Designing a nanobody against a DUF469 domain-containing protein

The starting design is a nanobody (VHH) modelled against a DUF469 domain-containing protein from Pseudomonadota. All structures and binding outcomes here are computed predictions, not experimental measurements.

Target sequence: MAKQQRSRRLRKKLHIDEFQELGFSIAWRFAEGTPEEQLDKTVDALIDEVIEPNGLAFDGSGYLAWEGLICLQQTGKCTDEHRELVRKWLNDKQLQDVQVSELFDVWWD

Starting binder sequence: QVQLVESGGGLVQAGGSLRLSCAASGFAFRIYAMHWYRQAPGKEREWVAAIGRNSRRIHYADSVKGRFTISRDNAKNTVYLQMNSLKPEDTAVYYCNVKINSPAMGKGEYWGQGTQVTVSA

Structure prediction before any mutation:
């Protein structure tokens, strides 16, 4: 049987199979009354201490309640090790309601 | 409450153009890929285009490549679909779509109500 497989070019274009991109989302809350400079400092520290050193990218928003997406800077798949690294870092801060999602396909799921 | 509202559909002659908009609210719009789908009468809904969170990663179905352009404006929480060189086979209801995976909101797939595009010969 002629196998109905997409070409490598199409698989790369659509980010499927070996070109799949897996990421995860995170959420947390700062305690009520946290100064704005501490909010900024914490997010900057996440980026400088965890995100950039591990070849990750973070895109998020919030004020006291934050949500964001973490993926690789390059095409590829985040791992459960990345999830646990970020979870541990966040749990070491004075943050509330820290949550880290399962890995998911950032394009199709 | 996640909400997607499409607009800009209408009746146009073959070869003409339309620009669709999708206004989004109730979720962190800037962090998710956004999609357009369409459904012609009697057919299954089909994927048309996708745009990544930063507008640099853009994909089209082969049937619309070169004629349609997807874009987004994260400041306005809006996704656009510019449709040029329209053909009768582009006649369909066009839907905006997002797949959200959020620790706070959970996993969900959301659709707008759609906007009708009709292309006459």
């Amino acid at each position: 049987m002629a196998k109905q497989q997409r070409s490598r070019r199409l698989r790369k274009k659509l980010h499927i199979d070996e070109f799949q991109e897996l990421g995860f989302s995170i959420a947390w809350r700062f305690a009520e009354g946290t100064p704005e400079e501490q909010l900024d400092k914490t997010v900057d520290a996440l980026i400088d201490e965890v995100i950039e050193p591990n070849g990750l990218a973070f895109d998020g928003s919030g004020y006291l309640a934050w949500e964001g997406l973490i993926c690789l800077q390059q095409t590829g798949k985040c791992t459960d090790e990345h999830r646990e690294l970020v979870r541990k870092w966040l749990n070491d801060k004075q943050l509330q309601d820290v949550q880290v999602s399962e890995l998911f396909d950032v394009w199709w799921d | 409450q996640v909400q997607l509202v499409e607009s800009g559909g209408g009746l146009v002659q073959a070869g003409g153009s339309l620009r669709l908009s999708c206004a989004a609210s109730g979720f962190a719009f800037r962090i998710y890929a956004m999609h357009w789908y369409r459904q012609a009468p009697g057919k299954e809904r089909e994927w048309v285009a996708a745009i990544g969170r930063n507008s640099r990663r853009i994909h089209y179905a082969d049937s619309v490549k070169g004629r349609f352009t997807i874009s987004r404006d994260n400041a306005k929480n809006t996704v656009y679909l510019q449709m040029n060189s329209l053909k009768p086979e582009d006649t369909a209801v066009y839907y905006c779509n997002v797949k959200i995976n959020s620790p706070a909101m959970g996993k969900g797939e959301y659709w707008g109500q759609g906007t009708q595009v009709t292309v006459s010969a």

Residues are numbered sequentially along each chain, not by an antibody scheme. The binder sits across several target strands and the loops beside them. In CDR1, I31 rests against target E67, G68 and L69, while R30 joins R53 of CDR2 in pairing with target D59. Binder H35, W47, A50, R57 and H59 gather around target W107 and W108, and CDR3 runs along the strand carrying target S25. Each new design is made from the best so far, called the parent, and all changes are in the binder.

Does binding drop with S102K in CDR3? Yes, it is predicted to drop sharply, and the parent stays. The serine hydrogen-bonds to target E67. Lysine might seem a natural partner for a glutamate, but the design cannot be placed reliably on the target, perhaps because the site has no room for a long side chain.

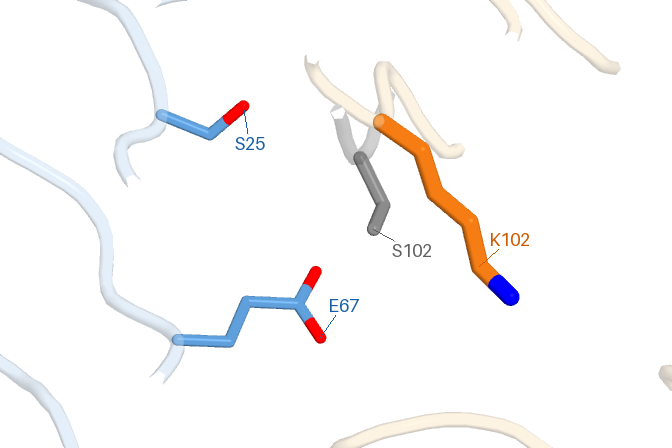
S102K is shown near target S25 and E67, with the old side chain gray, the new one orange and target residues blue. In every panel, a dashed line is a polar contact in that particular model; a bond that most other predictions lack is treated as absent in the text.

Are G52L and R53W, made together in CDR2, neutral for binding? No, they are predicted to be beneficial, and both are carried forward. Glycine only grazes target W107, whereas leucine lies against V106 and W107. Tryptophan gives up arginine's salt bridge to target D59 but covers target A57, D59, L69 and C71. The added nonpolar surface probably outweighs that loss, along with binder A33 leaving target W107 and binder W47 leaving target L14. Neither change can be credited alone.

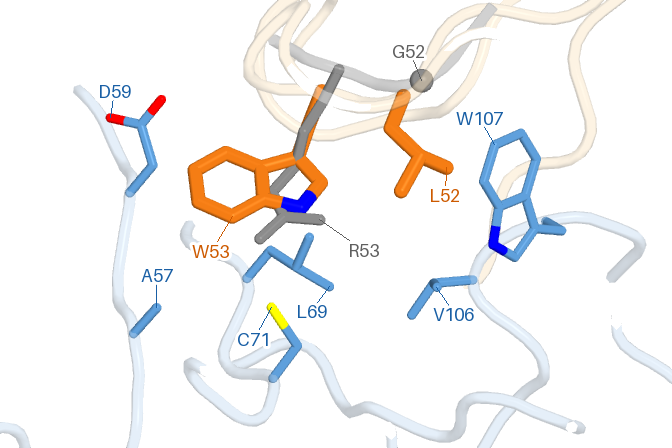
G52L and R53W are shown with target A57, D59, L69, C71, V106 and W107.

If we swap in R57V in CDR2, does the binder hold on any differently? Yes, its predicted hold weakens, so arginine stays. Valine keeps contact with target W107 and adds H15, which apparently does not repay the lost salt bridge to target E21.

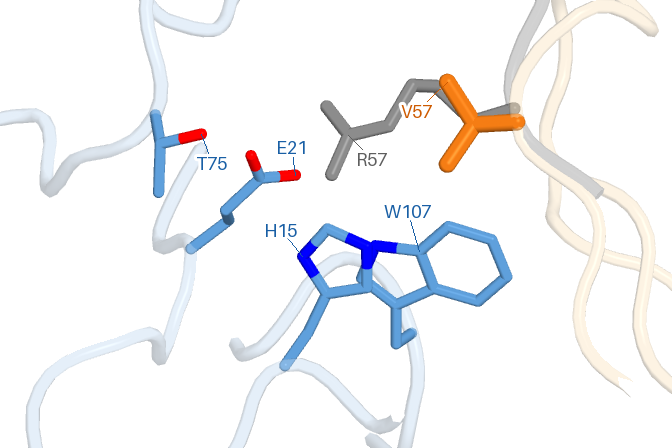
R57V is shown with target H15, E21, T75 and W107.

What is expected of A28G in CDR1, relative to the parent? Binding is likely impaired, and the change is dropped. Alanine's methyl group touches target E67, while glycine makes no lasting contact and may loosen the loop. Binder K99 also stops resting against target W108.

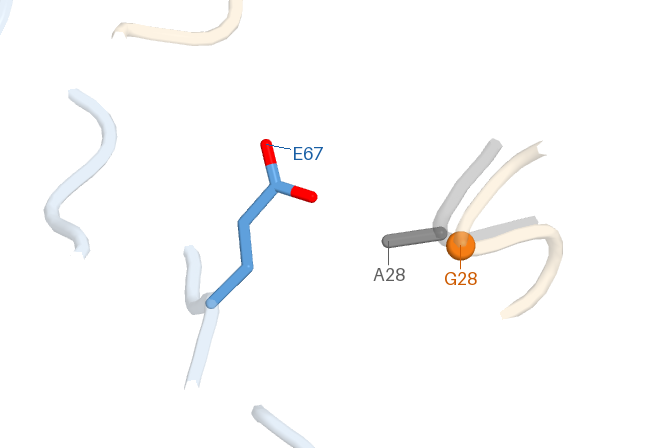
A28G appears beside target E67.

Does binding fall with R57T in CDR2 and N101H in CDR3? Yes, predicted binding falls, and neither is kept. Threonine stays against target W107 but loses the salt bridge to E21. Histidine preserves asparagine's backbone hydrogen bond to target S25 and its contact with F104, and also reaches D109. The resemblance to R57V casts suspicion on threonine, though this design cannot separate the changes.

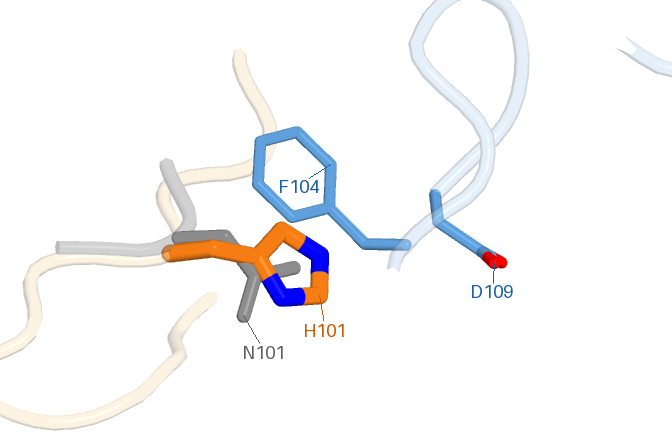
N101H is drawn with target F104 and D109.

Is R57S a neutral change as far as binding goes? No, it is computed to help, and this design becomes the parent. Serine also gives up target E21 while staying on W107, and binder Y32 gains a contact with target F104. The salt bridge therefore seems dispensable. A small side chain may fit here where branched valine and threonine do not, although the contacts alone do not explain the difference.

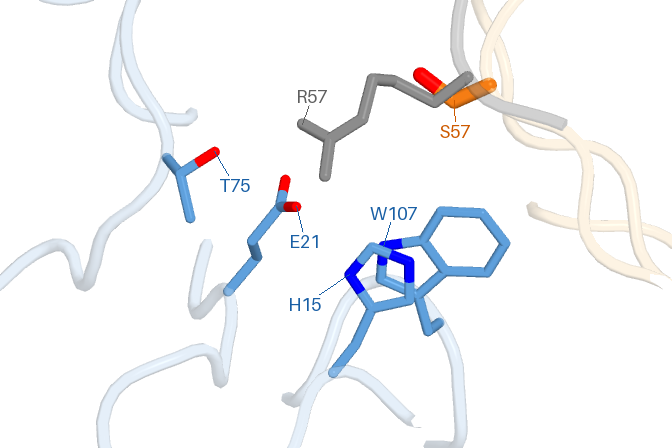
R57S appears among target H15, E21, T75 and W107.

With R30Y in CDR1 and S57M in CDR2, is the binder's hold any different? Yes, it is predicted to be far weaker, and both are discarded. Tyrosine removes the charge that pairs with target D59, and methionine adds length beside target W107. No dependable bound structure emerges, so either could be responsible.

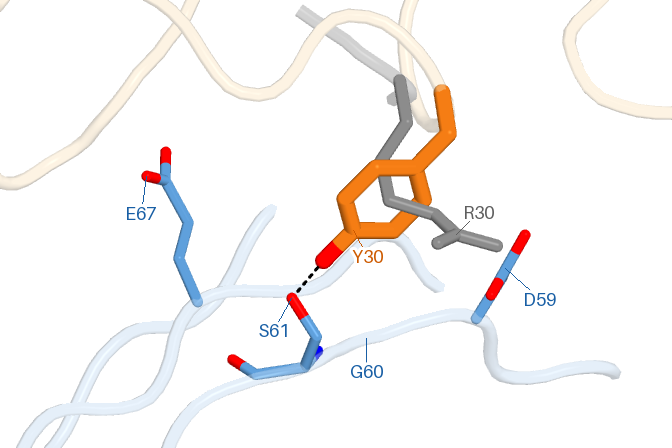
R30Y is shown near target D59, G60, S61 and E67.

How is Y32S in CDR1 expected to compare with the parent? It likely binds less well, so tyrosine remains. The aromatic ring lies against target F104, while serine finds no stable partner. Binder K99 loses its hydrogen bond to the backbone of target W108, and binder P103 leaves target V100. New contacts from binder W53 to target V106 and from binder N101 to the backbone of target D109 do not appear to compensate.

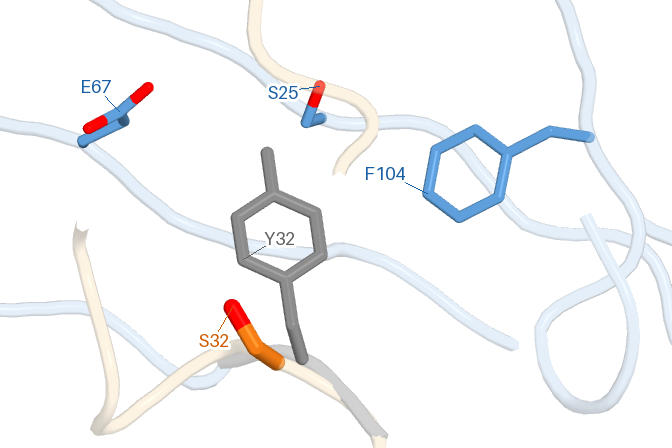
Y32S is shown with target S25, E67 and F104.

Does binding drop with N101H alone? No, it holds about steady in the prediction, and the parent is retained. The bond to target S25 survives, as one made through the backbone often can, and so does the contact with F104. Histidine adds target D109 while binder P103 loses target S101, with no clear net benefit.

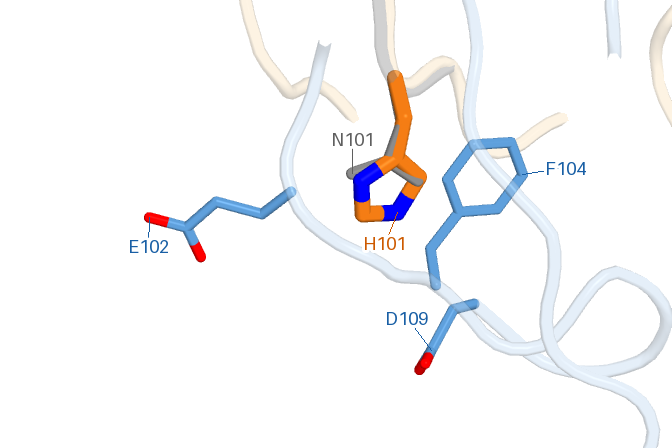
N101H appears with target E102, F104 and D109.

Is N101Q neutral for binding? No, it is predicted to be highly detrimental and is not kept. Glutamine carries asparagine's amide one carbon farther out, yet the design has no convincing placement on the target. Since histidine is tolerated, shape or flexibility near target F104 is a likelier cause than size alone.

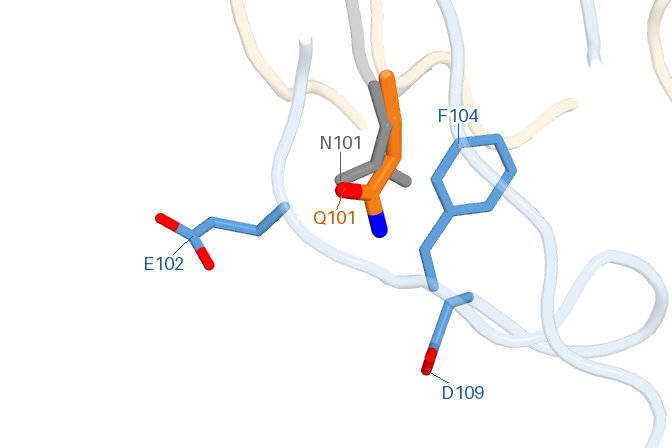
N101Q is drawn near target E102, F104 and D109.

If we swap in A50V in CDR2 and K107E in CDR3, does the hold change? Yes, the modelled hold is much poorer, and the parent stays. Valine may crowd target W107, against which alanine sits, and glutamate may repel target E102, which lysine only brushes. Without a trustworthy bound structure, neither explanation can be singled out.

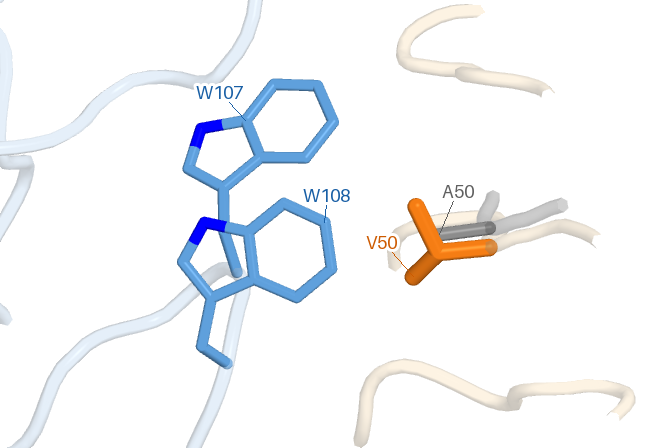
A50V is shown beside target W107 and W108.

What is the expected outcome of S57R together with N101H? Binding is likely impaired, and neither change is carried forward. Arginine restores the salt bridge to target E21, and histidine again reaches target D109. Because N101H alone is about neutral in this parent, the result points to arginine, in agreement with the earlier gain from R57S.

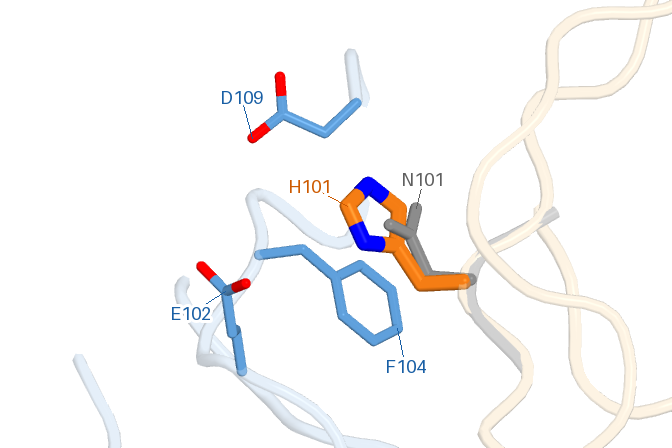
N101H is shown alongside target E102, F104 and D109.

Does binding drop with H59E in CDR2? No, it is predicted to climb, and this design becomes the parent. Histidine hydrogen-bonds to the backbone of target K13 and touches K13, W107 and W108. Glutamate instead hydrogen-bonds to target H15 and lies against H15 and W107, while the backbone of binder Y60 picks up a bond to target K13. An acidic group plausibly suits this patch, with its histidine donor and nearby positive charge.

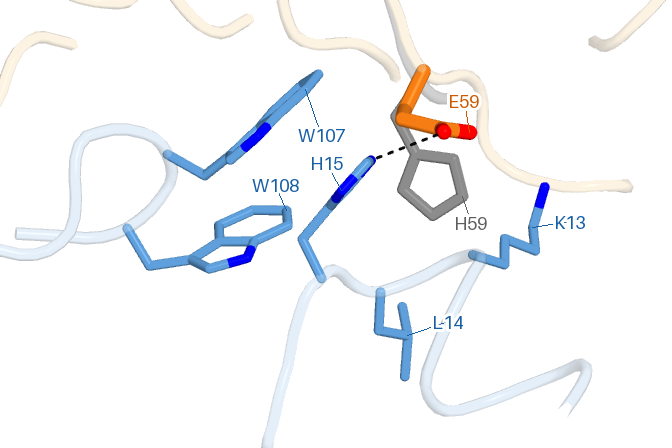
H59E is shown with target K13, L14, H15, W107 and W108.

Is the pairing of I58P in CDR2 with S102R in CDR3 neutral? No, predicted binding suffers greatly, and both are dropped. Proline loses isoleucine's faint contact with target W107, and arginine trades serine's hydrogen bond to target E67 for a glancing touch on S25 and E67. Binder L52 leaves target V106, although binder W47 gains target L14 and binder R56 pairs with target E21. The result echoes S102K, but proline could also distort the backbone.

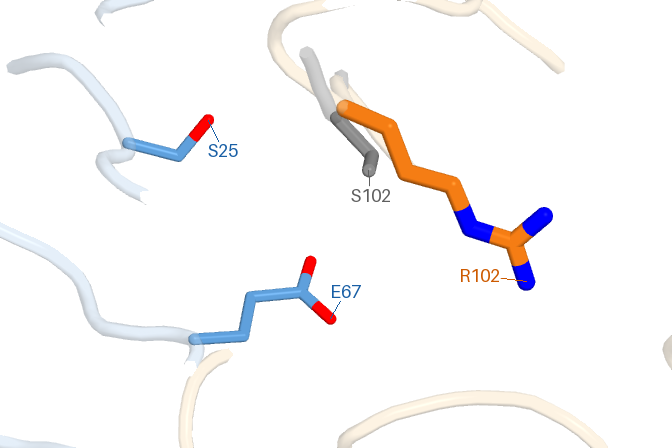
S102R appears near target S25 and E67.

Does the binder hold on any differently with A104Y in CDR3? Not really; the predicted hold is much the same, and alanine stays. Alanine skims target Q99, whereas tyrosine settles against target A27. Binder P103 meanwhile loses target V100 and S101, so the gain and losses may cancel.

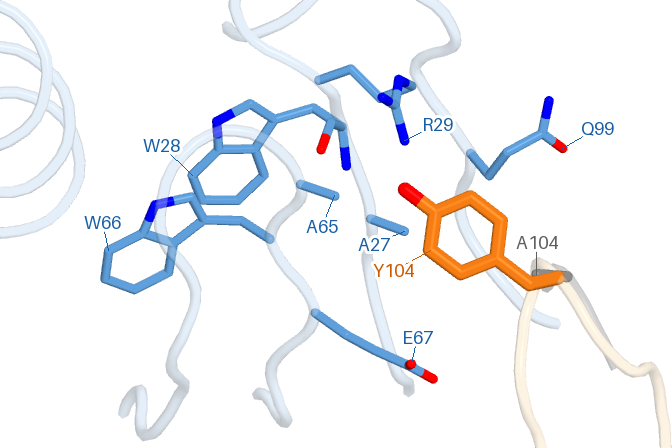
A104Y is shown with nearby target residues including A27, E67 and Q99.

What should we expect of P103T in CDR3, relative to the parent? Binding is predicted to be severely impaired, so proline is kept. Its ring nestles among target S25, I26, Q99, V100 and S101. Threonine gains a hydrogen bond to target Q99 but touches only Q99 and S101. That bond probably cannot replace proline's broad fit and its restraint on the loop.

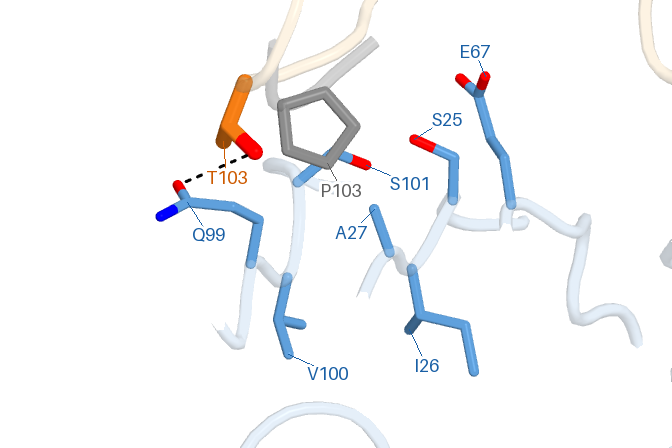
P103T is drawn among target S25, I26, A27, E67, Q99, V100 and S101.

Does binding fall when Y32S is made in the parent that now carries E59? No, it is computed to stay about level, and the parent is unchanged. Contact with target F104 again disappears, and binder A28 and R30 lose target E67 and D59, respectively. Binder W53 leaves target C71 but gains V106 and a hydrogen bond to D59. That shift may compensate, suggesting that the cost of a change depends on its surroundings.

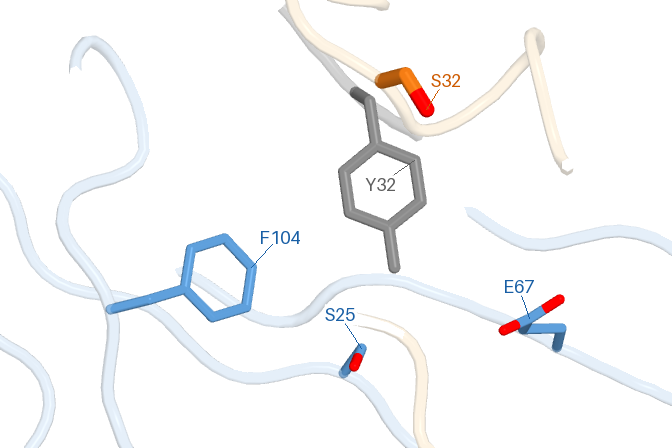
Y32S appears alongside target S25, E67 and F104.

Is A50D in CDR2 a neutral change? No, it is predicted to be very harmful, and alanine stays. Aspartate touches target W108 as well as W107, but it puts a charge against two aromatic rings. The cost of stripping water from that charge probably far exceeds the value of the added contact.

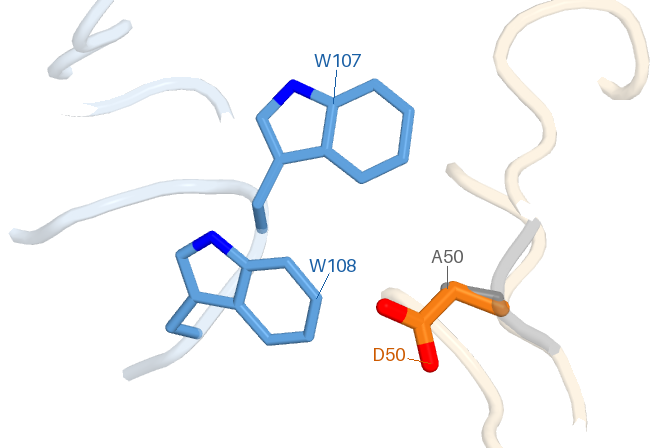
A50D is shown with target W107 and W108.

If we swap in A28T and R30G in CDR1, is the hold any different? Not really; predicted binding is comparable, and the parent stays. Threonine turns alanine's contact with target E67 into a hydrogen bond, while glycine gives up the salt bridge to target D59. Binder W53 again hydrogen-bonds to target D59, gaining V106 and losing C71. The salt bridge seems replaceable, at least with threonine present.

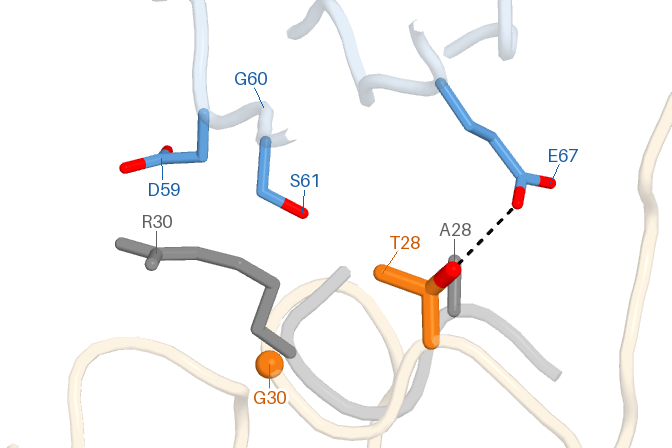
A28T and R30G are drawn with target D59, G60, S61 and E67.

The best design overall carries G52L, R53W, R57S and H59E. It is predicted to bind far better than the starting design, and its interface is modelled with confidence.

Final binder sequence: QVQLVESGGGLVQAGGSLRLSCAASGFAFRIYAMHWYRQAPGKEREWVAAILWNSRSIEYADSVKGRFTISRDNAKNTVYLQMNSLKPEDTAVYYCNVKINSPAMGKGEYWGQGTQVTVSA

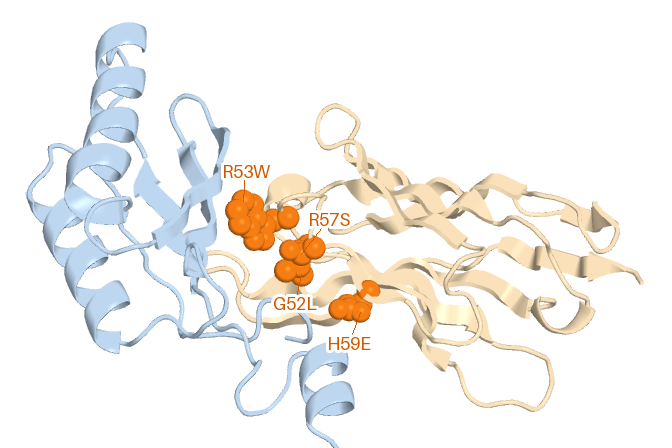
The whole final complex is shown with the target pale blue, the binder pale orange and the side chains that differ from the start as orange spheres.

What does this target want from a binder? The predictions favor nonpolar cover for target V106, W107 and the strand surface around L69, supplied by binder L52 and W53 as a pair, with I31 alongside. Next to target W107 they favor small side chains, alanine at binder position 50 and serine at 57, while glutamate at 59 suits target H15. Binder H35, W47 and K99 contact target W108, and binder D62 and K107 pair with target K13 and E102, though none of these is tested alone.

In CDR3, the predictions favor asparagine or histidine at 101, a short polar serine at 102 and proline at 103. Binder position 104 accepts a larger ring, and CDR1 positions 28, 30 and 32 allow some substitutions, depending on context. The predictions argue against glycine at 28, aspartate at 50, valine at 57, glutamine at 101, threonine at 103 and long basic side chains at 102. Across this surface, they tend to reward a close fit more than an extra salt bridge or hydrogen bond.